The surface covered by this antibody Fv was a patch of beta strands beside a loop carrying prolines, a tryptophan and a glutamate. It belongs to an intracellular proteinase inhibitor BsuPI domain-containing protein from Paenibacillaceae. All structures and binding effects here were computed, and none was measured at the bench.

Target sequence: MNLDYEAKVVFIPETGKRGERVTMKVDYENVDPSESDRSVLRISEYGIYDVMKKEGDRSFSWSYSIPWEAPLRTYEIEVYVLDAQGNKGPIQSVRYQVSG

Starting Fv: VH: EVQLVESGAEVKKPGSSVKVSCKASGGSFRASPFSWVRQAPGQGLEWMGRIFLLFDVLRYAQKFQGRVTITADESTSTAYMELSSLRSEDTAVYYCARRDYSSTGPDQYYWGQGTTVTVSS VL: QSALTQPASVSGSLGQSVTISCTGTSSDVGDLDRVSWYQQHPGKAPNLMIYDSNRASGVSNRFSGSKSGNTASLTISGLQAEDEADYYCSSDTEDPFYVFGGGTKLTVL

Computed backbone of the complex, before any changes:
């Protein structure tokens, strides 16, 4: 199954400090709603994998408190859809800075 | 559900060392920071240090620097605190505590039952 | 290094409200989501009540946390006998240390 989509990602707040709660919202464009059953968030450098909360047919969110122990750096965060059969869509990457 | 079970009570002589264990069940051991907190009789809570395997973090309170060693064994899901050169003022209940960062709700903080360490001649 | 200052004791009557304060430097209290509150009954481990102004799982809505300036507050409404305990604030906004206030004994009259 070929999935050709774009992930539109927004962070609230746009940059983060340790101890803050951050919300990431993802809207997938150019994907059939039947093919966007779940969305996965992955931070491969740390072996982090999480299934995002579904907000709509193509819309997902994920919230997390930035650990006080987290290194101050820019993190590469990957997102992709899973369809109802567990087939994985193309990985989209975004960067998020933890500055304080 | 997360549970933290600490090792049993100890009676120690001044100048010796004690090593308290904290076995965790449930949740992700590597992705949760573990802290050690003690409470002397009739006194408040006193943070001793923290280990967080995910980020390779090991921190000690300045008061205990040089006497405390905190370690963790991921294969047994057990955190350890060793306090050396014991004095009578080290008589206290020693707690392990774990913070679970959550993507689905408020973060959770779990405490072991406490380990009584008595330092006497 | 920072210090968090709590009153040594507070008291209130059944059914009334009390507020326990926790005061530090502005960096210690910082933004509202960085101060936690623990309840401890005699002979038991502390129990998390408030995390960064949010109630911990299973905690009654009689407990609330707030912040104004350099002071965080725990408010307990509708006091019940079982609320009689020691209460500690904590802050983990200071790298590399996690600190507790000195504790407040709540007496329910």
């Amino acid at each position: 199954m070929n999935l050709d989509y774009e992930a539109k990602v927004v962070f609230i707040p746009e940059t983060g400090k340790r101890g803050e709660r951050v919300t990431m919202k993802v809207d997938y464009e150019n994907v059939d709603p039947s093919e966007s059953d779940r969305s996965v968030l992955r931070i491969s450098e740390y072996g982090i994998y999480d299934v995002m909360k579904k907000e709509g047919d193509r819309s997902f969110s994920w919230s997390y408190s930035i650990p006080w122990e987290a290194p101050l750096r820019t993190y590469e965060i990957e997102v992709y859809v899973l369809d109802a059969q567990g087939n994985k869509g193309p990985i989209q990457s975004v960067r998020y800075q933890v500055s304080g | 559900e997360v549970q933290l079970v600490e090792s049993g009570a100890e009676v120690k002589k001044p100048g010796s060392s004690v090593k308290v264990s904290c076995k965790a069940s449930g949740g992700s051991f590597r992705a949760s920071p573990f802290s050690w907190v003690r409470q002397a009789p009739g006194q408040g809570l006193e943070w001793m240090g923290r280990i967080f395997l995910l980020f390779d973090v090991l921190r000690y309170a300045q008061k205990f620097q040089g006497r405390v060693t905190i370690t963790a064994d991921e294969s047994t899901s057990t955190a350890y605190m060793e306090l050396s050169s014991l004095r009578s003022e080290d008589t206290a209940v020693y707690y392990c505590a774990r913070r679970d960062y959550s993507s689905t709700g408020p973060d959770q903080y779990y405490w072991g039952q406490g380990t009584t360490v008595t330092v006497s001649s | 290094q920072s210090a968090l200052t709590q009153p040594a004791s507070v008291s209130g009557s059944l059914g009334q409200s009390v507020t326990i304060s926790c005061t530090g430097t502005s960096s210690d209290v910082g933004d509202l989501d960085r101060v936690s509150w623990y309840q401890q009954h005699p002979g038991k481990a502390p129990n998390l009540m408030i995390y960064d102004s949010n109630r911990a799982s299973g905690v009654s809505n009689r407990f609330s946390g707030s912040k104004s300036g350099n002071t965080a507050s725990l408010t307990i409404s509708g006091l019940q006998a079982e609320d009689e305990a020691d209460y500690y604030c904590s802050s983990d906004t200071e790298d590399p240390f996690y600190v507790f206030g000195g504790g407040t004994k709540l007496t329910v009259l």

Numbering is sequential along each chain, and binder residues are marked VH or VL. At the start, VH Phe52, Leu54 and Phe55 in CDR-H2 lay across target Tyr46, Ile48 and the Pro67 to Pro71 loop, while VH Arg50 paired with target Glu69. CDR-H3 reached along the strands, and VL met target Trp68. Each candidate was built on the running best, initially this starting design, and compared with it.

For the VH p.Val57Thr/VL p.Thr93Ala candidate, predicted affinity fell. VH position 57 only grazed target Glu69 with either side chain. VL Ala93 gave up threonine's faint contact with target Trp68, and VH Tyr101 lost its hydrogen bond to that tryptophan's backbone. The lost bond may explain the drop, but neither swap could be singled out.

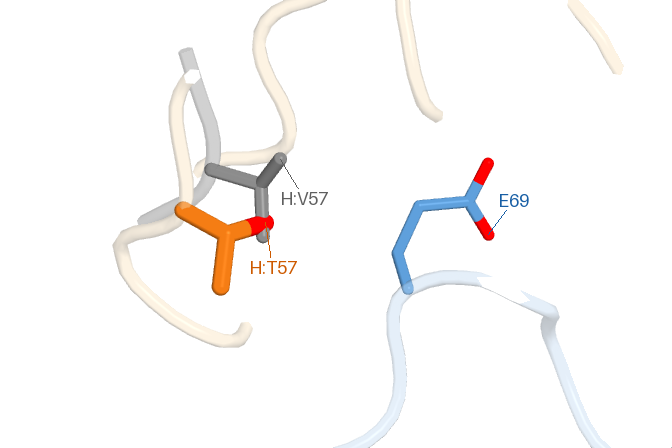
VH p.Val57Thr near target Glu69, with the old side chain gray, the new one orange and target residues blue. Throughout, dashed lines are the polar contacts of just the one model drawn; only those that persist from model to model count as bonds in the text.

All told, VH p.Pro33Ala was predicted to bind more weakly. The CDR-H1 proline had rested against target Glu69, which alanine hardly reached. Losing the ring probably cost some packing and may also have loosened the loop, since proline restricts the backbone.

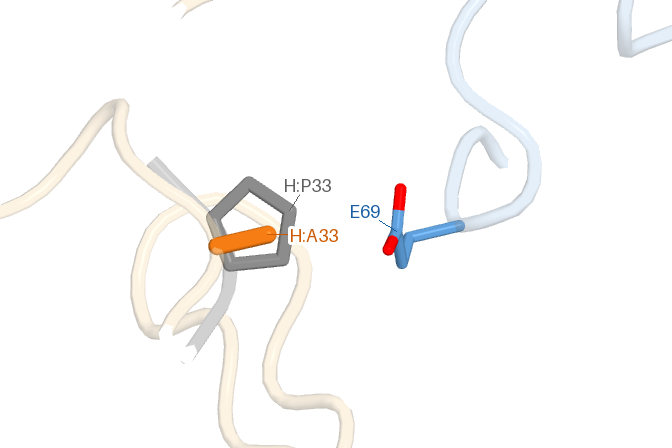
VH p.Pro33Ala beside target Glu69.

Following VH p.Tyr101Val, modelled binding was greatly reduced. This CDR-H3 tyrosine had packed against target Tyr64 and Pro67 while hydrogen bonding to Glu69 and the Trp68 backbone. The valine candidate could not be placed reliably, plausibly because a short, nonpolar side chain supplies neither the ring surface nor the hydroxyl.

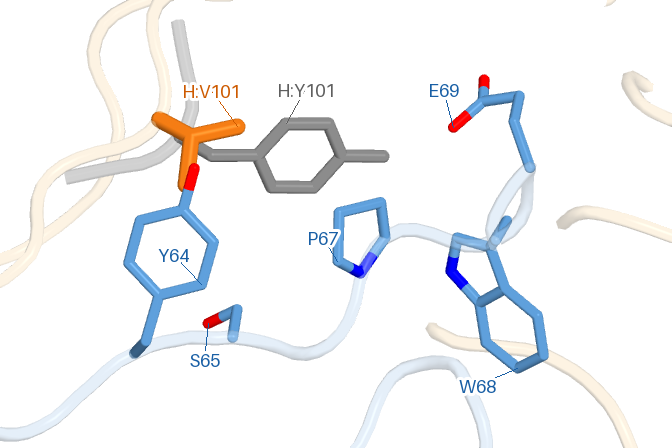
VH p.Tyr101Val laid onto the earlier pose, with target Tyr64, Pro67, Trp68 and Glu69.

Predicted binding after VH p.Tyr101His was also much weaker, with no dependable binding geometry. Histidine keeps a ring and can hydrogen bond, but it is smaller and more polar. Spanning target Tyr64, Pro67 and Glu69 seemed to require tyrosine's size and reach.

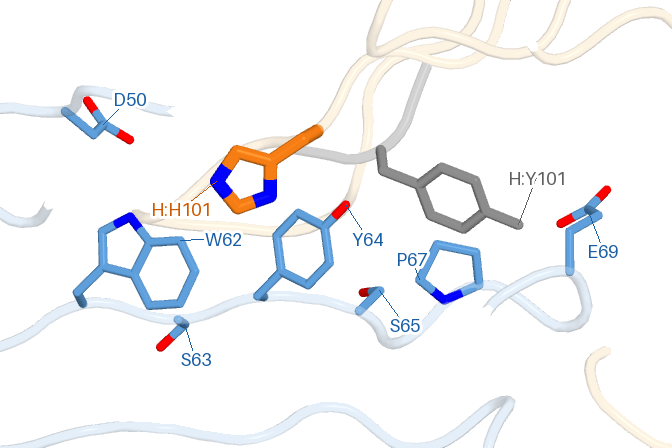
VH p.Tyr101His among target Asp50, Trp62, Tyr64, Pro67 and Glu69.

The computed outcome for VH p.Phe55Val/VL p.Arg34Phe was a large loss. VH Phe55 had covered target Tyr46, Pro67, Ala70 and Pro71, and VL Arg34 had leaned on target Trp68. No trustworthy pose emerged for the candidate. Valine may have been too small for that hydrophobic patch, though either swap could have been responsible.

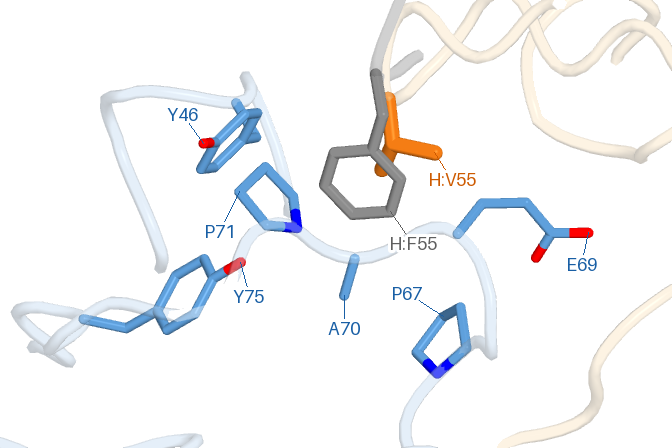
VH p.Phe55Val laid onto the earlier pose, with target Tyr46, Pro67, Ala70 and Pro71.

For VH p.Phe52Trp, predicted affinity fell steeply. Phenylalanine had fitted against target Pro67 and Glu69, whereas tryptophan left the Fv's placement uncertain. The likely reading was that the larger indole had too little room against the target loop.

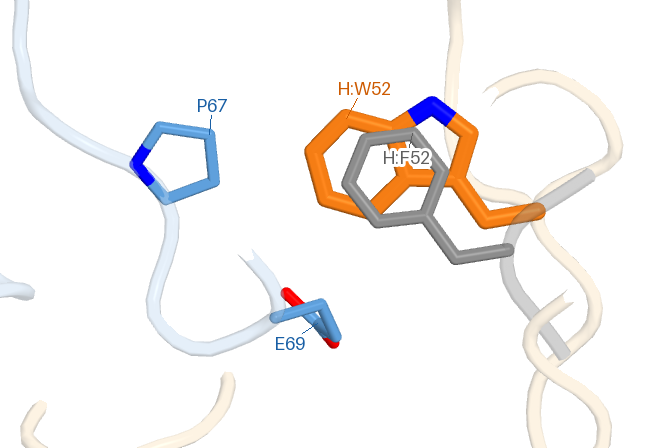
VH p.Phe52Trp with target Pro67 and Glu69.

Overall, VL p.Asp33Lys was predicted to bind more strongly, and it became the running best. The CDR-L1 aspartate had made no lasting contact, but lysine lay against target Trp68, and VL Glu94 gained a salt bridge to target Arg18. Lysine's long, positively charged side chain suits an aromatic neighbour, and removing a negative charge may have helped too.

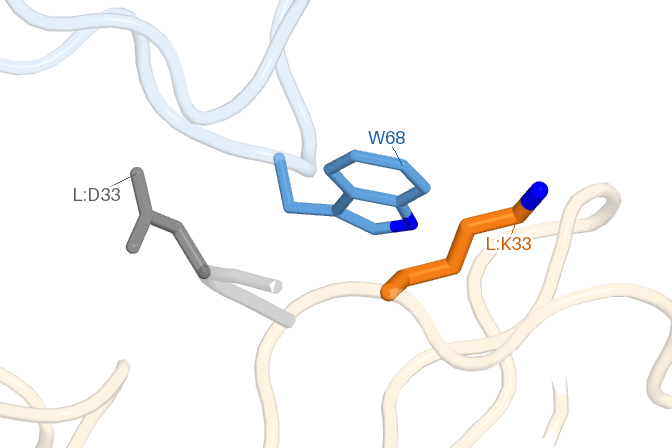
VL p.Asp33Lys beside target Trp68, with the old binder laid onto the new pose.

Following VH p.Phe55Trp, computed binding was sharply reduced. Tryptophan kept the contacts with target Tyr46, Pro67, Ala70 and Pro71 and added Glu69, so the contacts did not explain the result. Touching more of the target was no guarantee of a better fit.

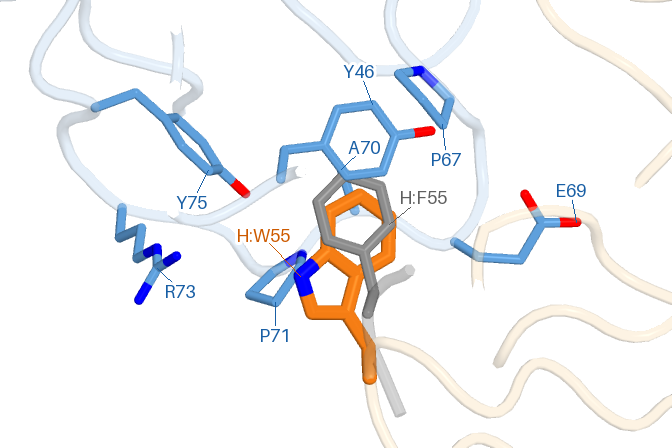
VH p.Phe55Trp with target Tyr46, Pro67, Glu69, Ala70 and Pro71.

Modelled binding after VH p.Arg99Leu/VL p.Phe97Leu was stronger, and both swaps were carried forward. In the running best, VH Arg99 in CDR-H3 had formed a salt bridge with target Glu69. Neither new leucine touched the target consistently, nor had VL Phe97, but VH Phe55 and Val57 now packed against Glu69. Closer seating of CDR-H2 may have outweighed the lost bridge, although neither swap could be credited alone.

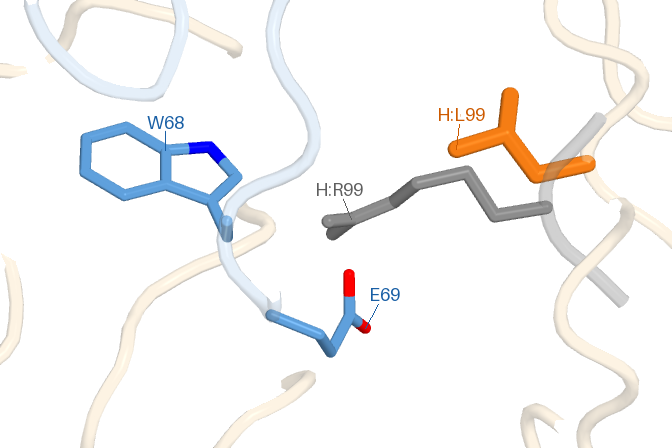
VH p.Arg99Leu near target Trp68 and Glu69.

Against the running best, VH p.Val57Lys came out as a heavy predicted loss. Valine had sat against target Glu69. Lysine instead met target Gly47 and Ile48 and formed a salt bridge with Asp50, in a different pose. This suggested that the long side chain fitted the original arrangement poorly, and that the new bridge was inadequate compensation.

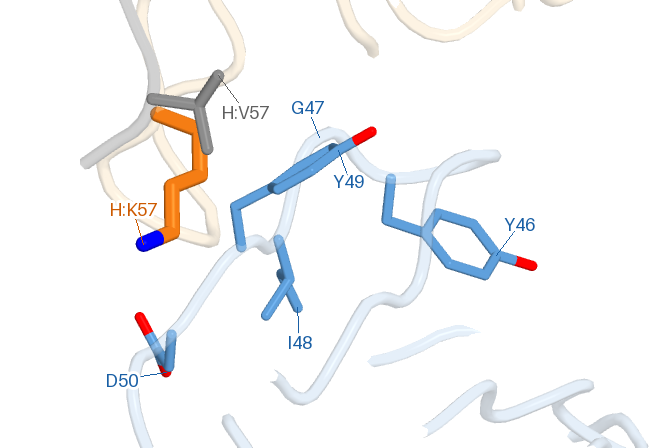
VH p.Val57Lys with target Gly47, Ile48 and Asp50, the old binder laid onto the new pose.

With VH p.Leu54Asp, expected affinity dropped far below that of the running best. Leucine had packed against target Tyr46. The pose changed, leaving aspartate against target Pro67 and close to the similarly charged Glu69. Trading hydrophobic contact for charge repulsion was the probable cost.

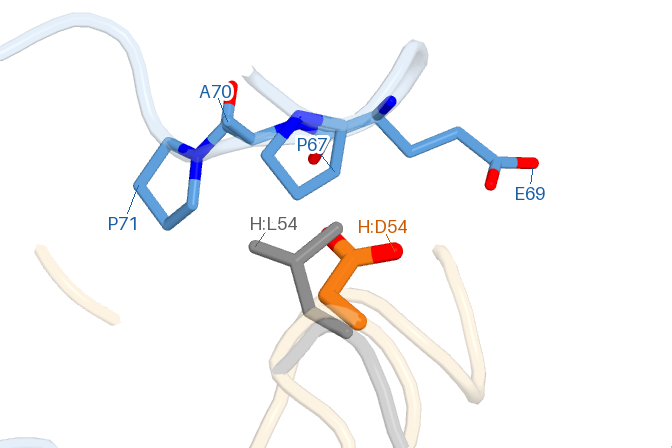
VH p.Leu54Asp with target Pro67 and Glu69, the old binder laid onto the new pose.

All told, VH p.Val57Ser bound more strongly in the predictions and became the running best. Serine stayed against target Glu69, as valine had. Elsewhere, VH Thr104 gained contact with target Lys53, and VL Glu94 and Leu97 with target Trp68, while VH Ser103 lost its hydrogen bond to target Asp50. A smaller, unbranched residue may have let the other loops settle closer.

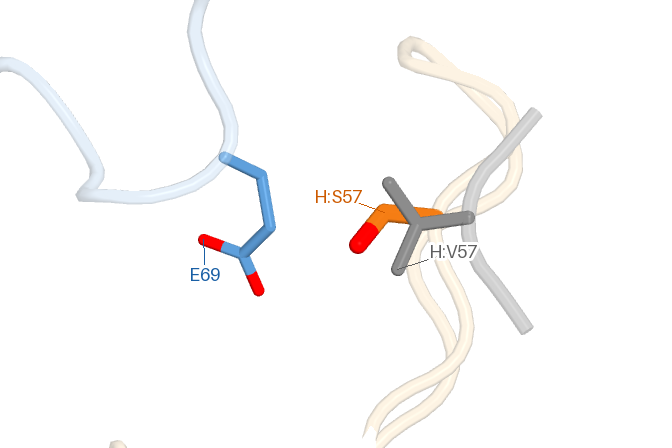
VH p.Val57Ser beside target Glu69.

Following VL p.Arg34Glu, predicted binding was severely reduced. By then the arginine only brushed target Ser65, but glutamate ended up near target Glu45 in a shifted pose. VH Leu54 came off target Ile48, and VH Thr104 off target Lys53. Repulsion between the acids offered a plausible cause, since charge acts beyond direct contact.

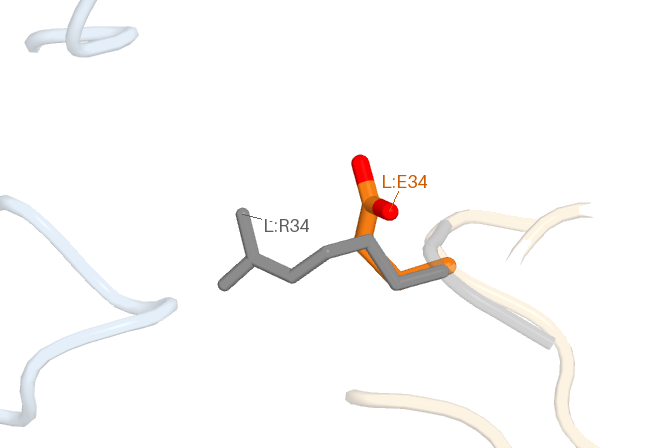
VL p.Arg34Glu, with the old binder laid onto the new pose.

Computed binding after VL p.Leu97Gly was about the same, so leucine stayed. Glycine gave up this CDR-L3 position's contact with target Trp68, but VL Lys33, which had drifted from that tryptophan, returned to it. VH Arg59 also gained packing and a salt bridge with target Glu69. These changes may have cancelled out.

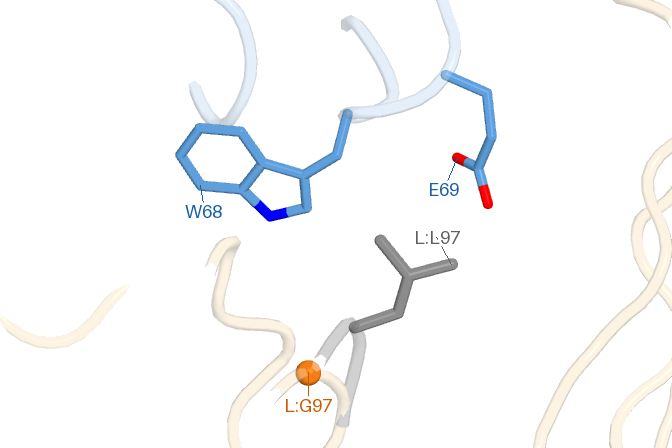
VL p.Leu97Gly with target Trp68 and Glu69.

The predicted outcome for VL p.Leu97Glu was a major loss. Glutamate also left target Trp68, and although VH Ser103 regained its bond to target Asp50, VL Glu94 lost its bridge to target Arg18 and VH packing against target Ile48 and Lys53 lapsed. Since glycine had been tolerated, the added acid was a likelier cause than the missing leucine.

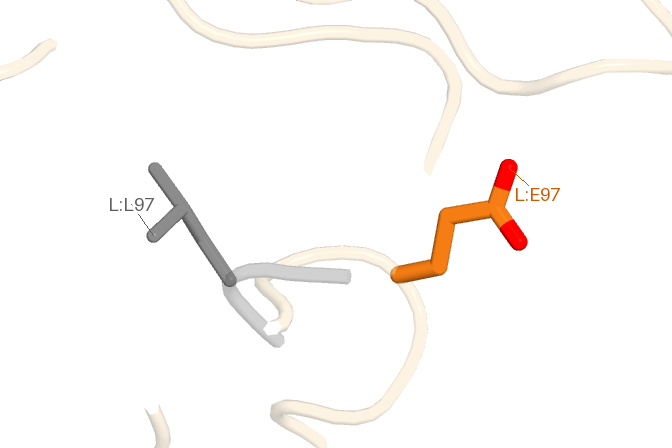
VL p.Leu97Glu, with the old binder laid onto the new pose.

For VH p.Ser57Gly, modelled affinity stayed roughly level, and serine was retained. Glycine only skimmed target Glu69, where serine had packed against it. Serine's advantage over valine therefore seemed to come from its small size more than its hydroxyl.

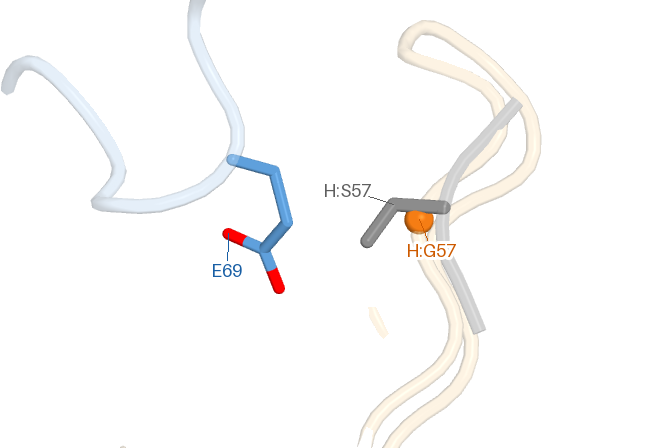
VH p.Ser57Gly near target Glu69.

On balance, the reversion VL p.Lys33Asp was predicted to bind more weakly. Lysine had only lightly touched target Gly19 in the running best. Aspartate packed against it, and VH Ser103 recovered its bond to target Asp50. These contacts did not account for the decline, but it agreed with the earlier preference for lysine.

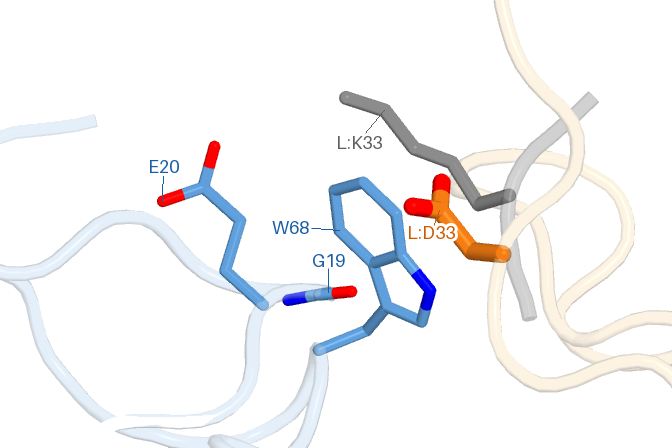
VL p.Lys33Asp with target Gly19, Glu20 and Trp68.

Following VH p.Ser57Thr/VL p.Leu97Arg, expected binding was reduced. Threonine kept the contact with target Glu69, while arginine lost leucine's hold on target Trp68. VL Lys33 and Asp92 moved against that tryptophan and VH Ser103 bonded to target Asp50, but VH Leu54 and Thr104 left target Ile48 and Lys53. Renewed branching at VH position 57 or a long charged residue at VL position 97 could have been the cause.

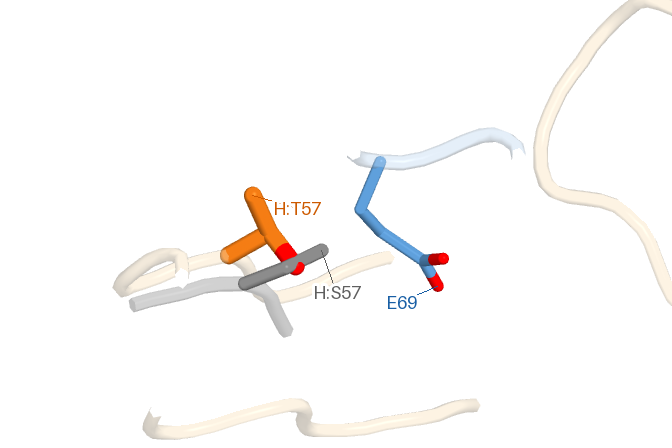
VH p.Ser57Thr beside target Glu69.

The best design overall was VH p.Val57Ser/VH p.Arg99Leu/VL p.Asp33Lys/VL p.Phe97Leu. It ranked far above the start in predicted binding, with a confidently modelled interface.

Final Fv: VH: EVQLVESGAEVKKPGSSVKVSCKASGGSFRASPFSWVRQAPGQGLEWMGRIFLLFDSLRYAQKFQGRVTITADESTSTAYMELSSLRSEDTAVYYCARLDYSSTGPDQYYWGQGTTVTVSS VL: QSALTQPASVSGSLGQSVTISCTGTSSDVGDLKRVSWYQQHPGKAPNLMIYDSNRASGVSNRFSGSKSGNTASLTISGLQAEDEADYYCSSDTEDPLYVFGGGTKLTVL

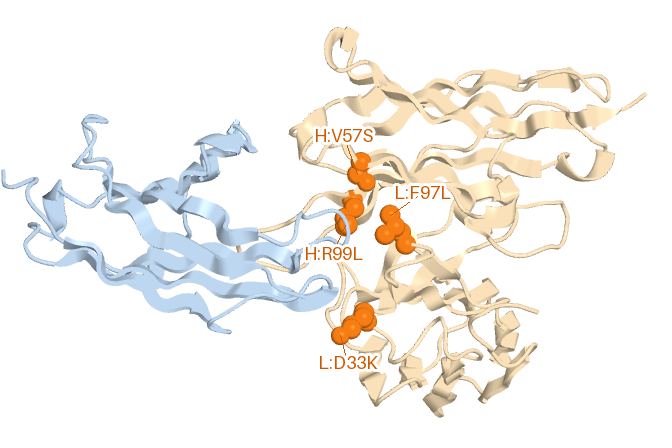
The final complex, with the target pale blue, the binder pale orange and side chains that differ from the start as orange spheres.

For this target, the predictions favored closely fitted hydrophobic side chains around its Pro67 loop: VH Phe52 and Phe55 on the loop itself, VH Leu54 on target Tyr46 and Ile48, and VH Tyr101 along target Tyr64, Ser65 and Pro67. Complementary charges surrounded them, with VH Arg50 meeting target Glu69, VH Asp107 meeting target Arg21, and VL Glu94 meeting target Arg18. CDR-H3 added backbone hydrogen bonds to target Arg21 and Ser63.

They also favored serine or glycine at VH position 57, lysine over aspartate at VL position 33, and the jointly introduced leucines at VH position 99 and VL position 97, although glycine served about as well at the latter. They argued against tryptophan at VH position 52 or 55, smaller replacements for VH Tyr101 or Pro33, lysine at VH position 57, and acids at VH position 54 or VL positions 34 and 97.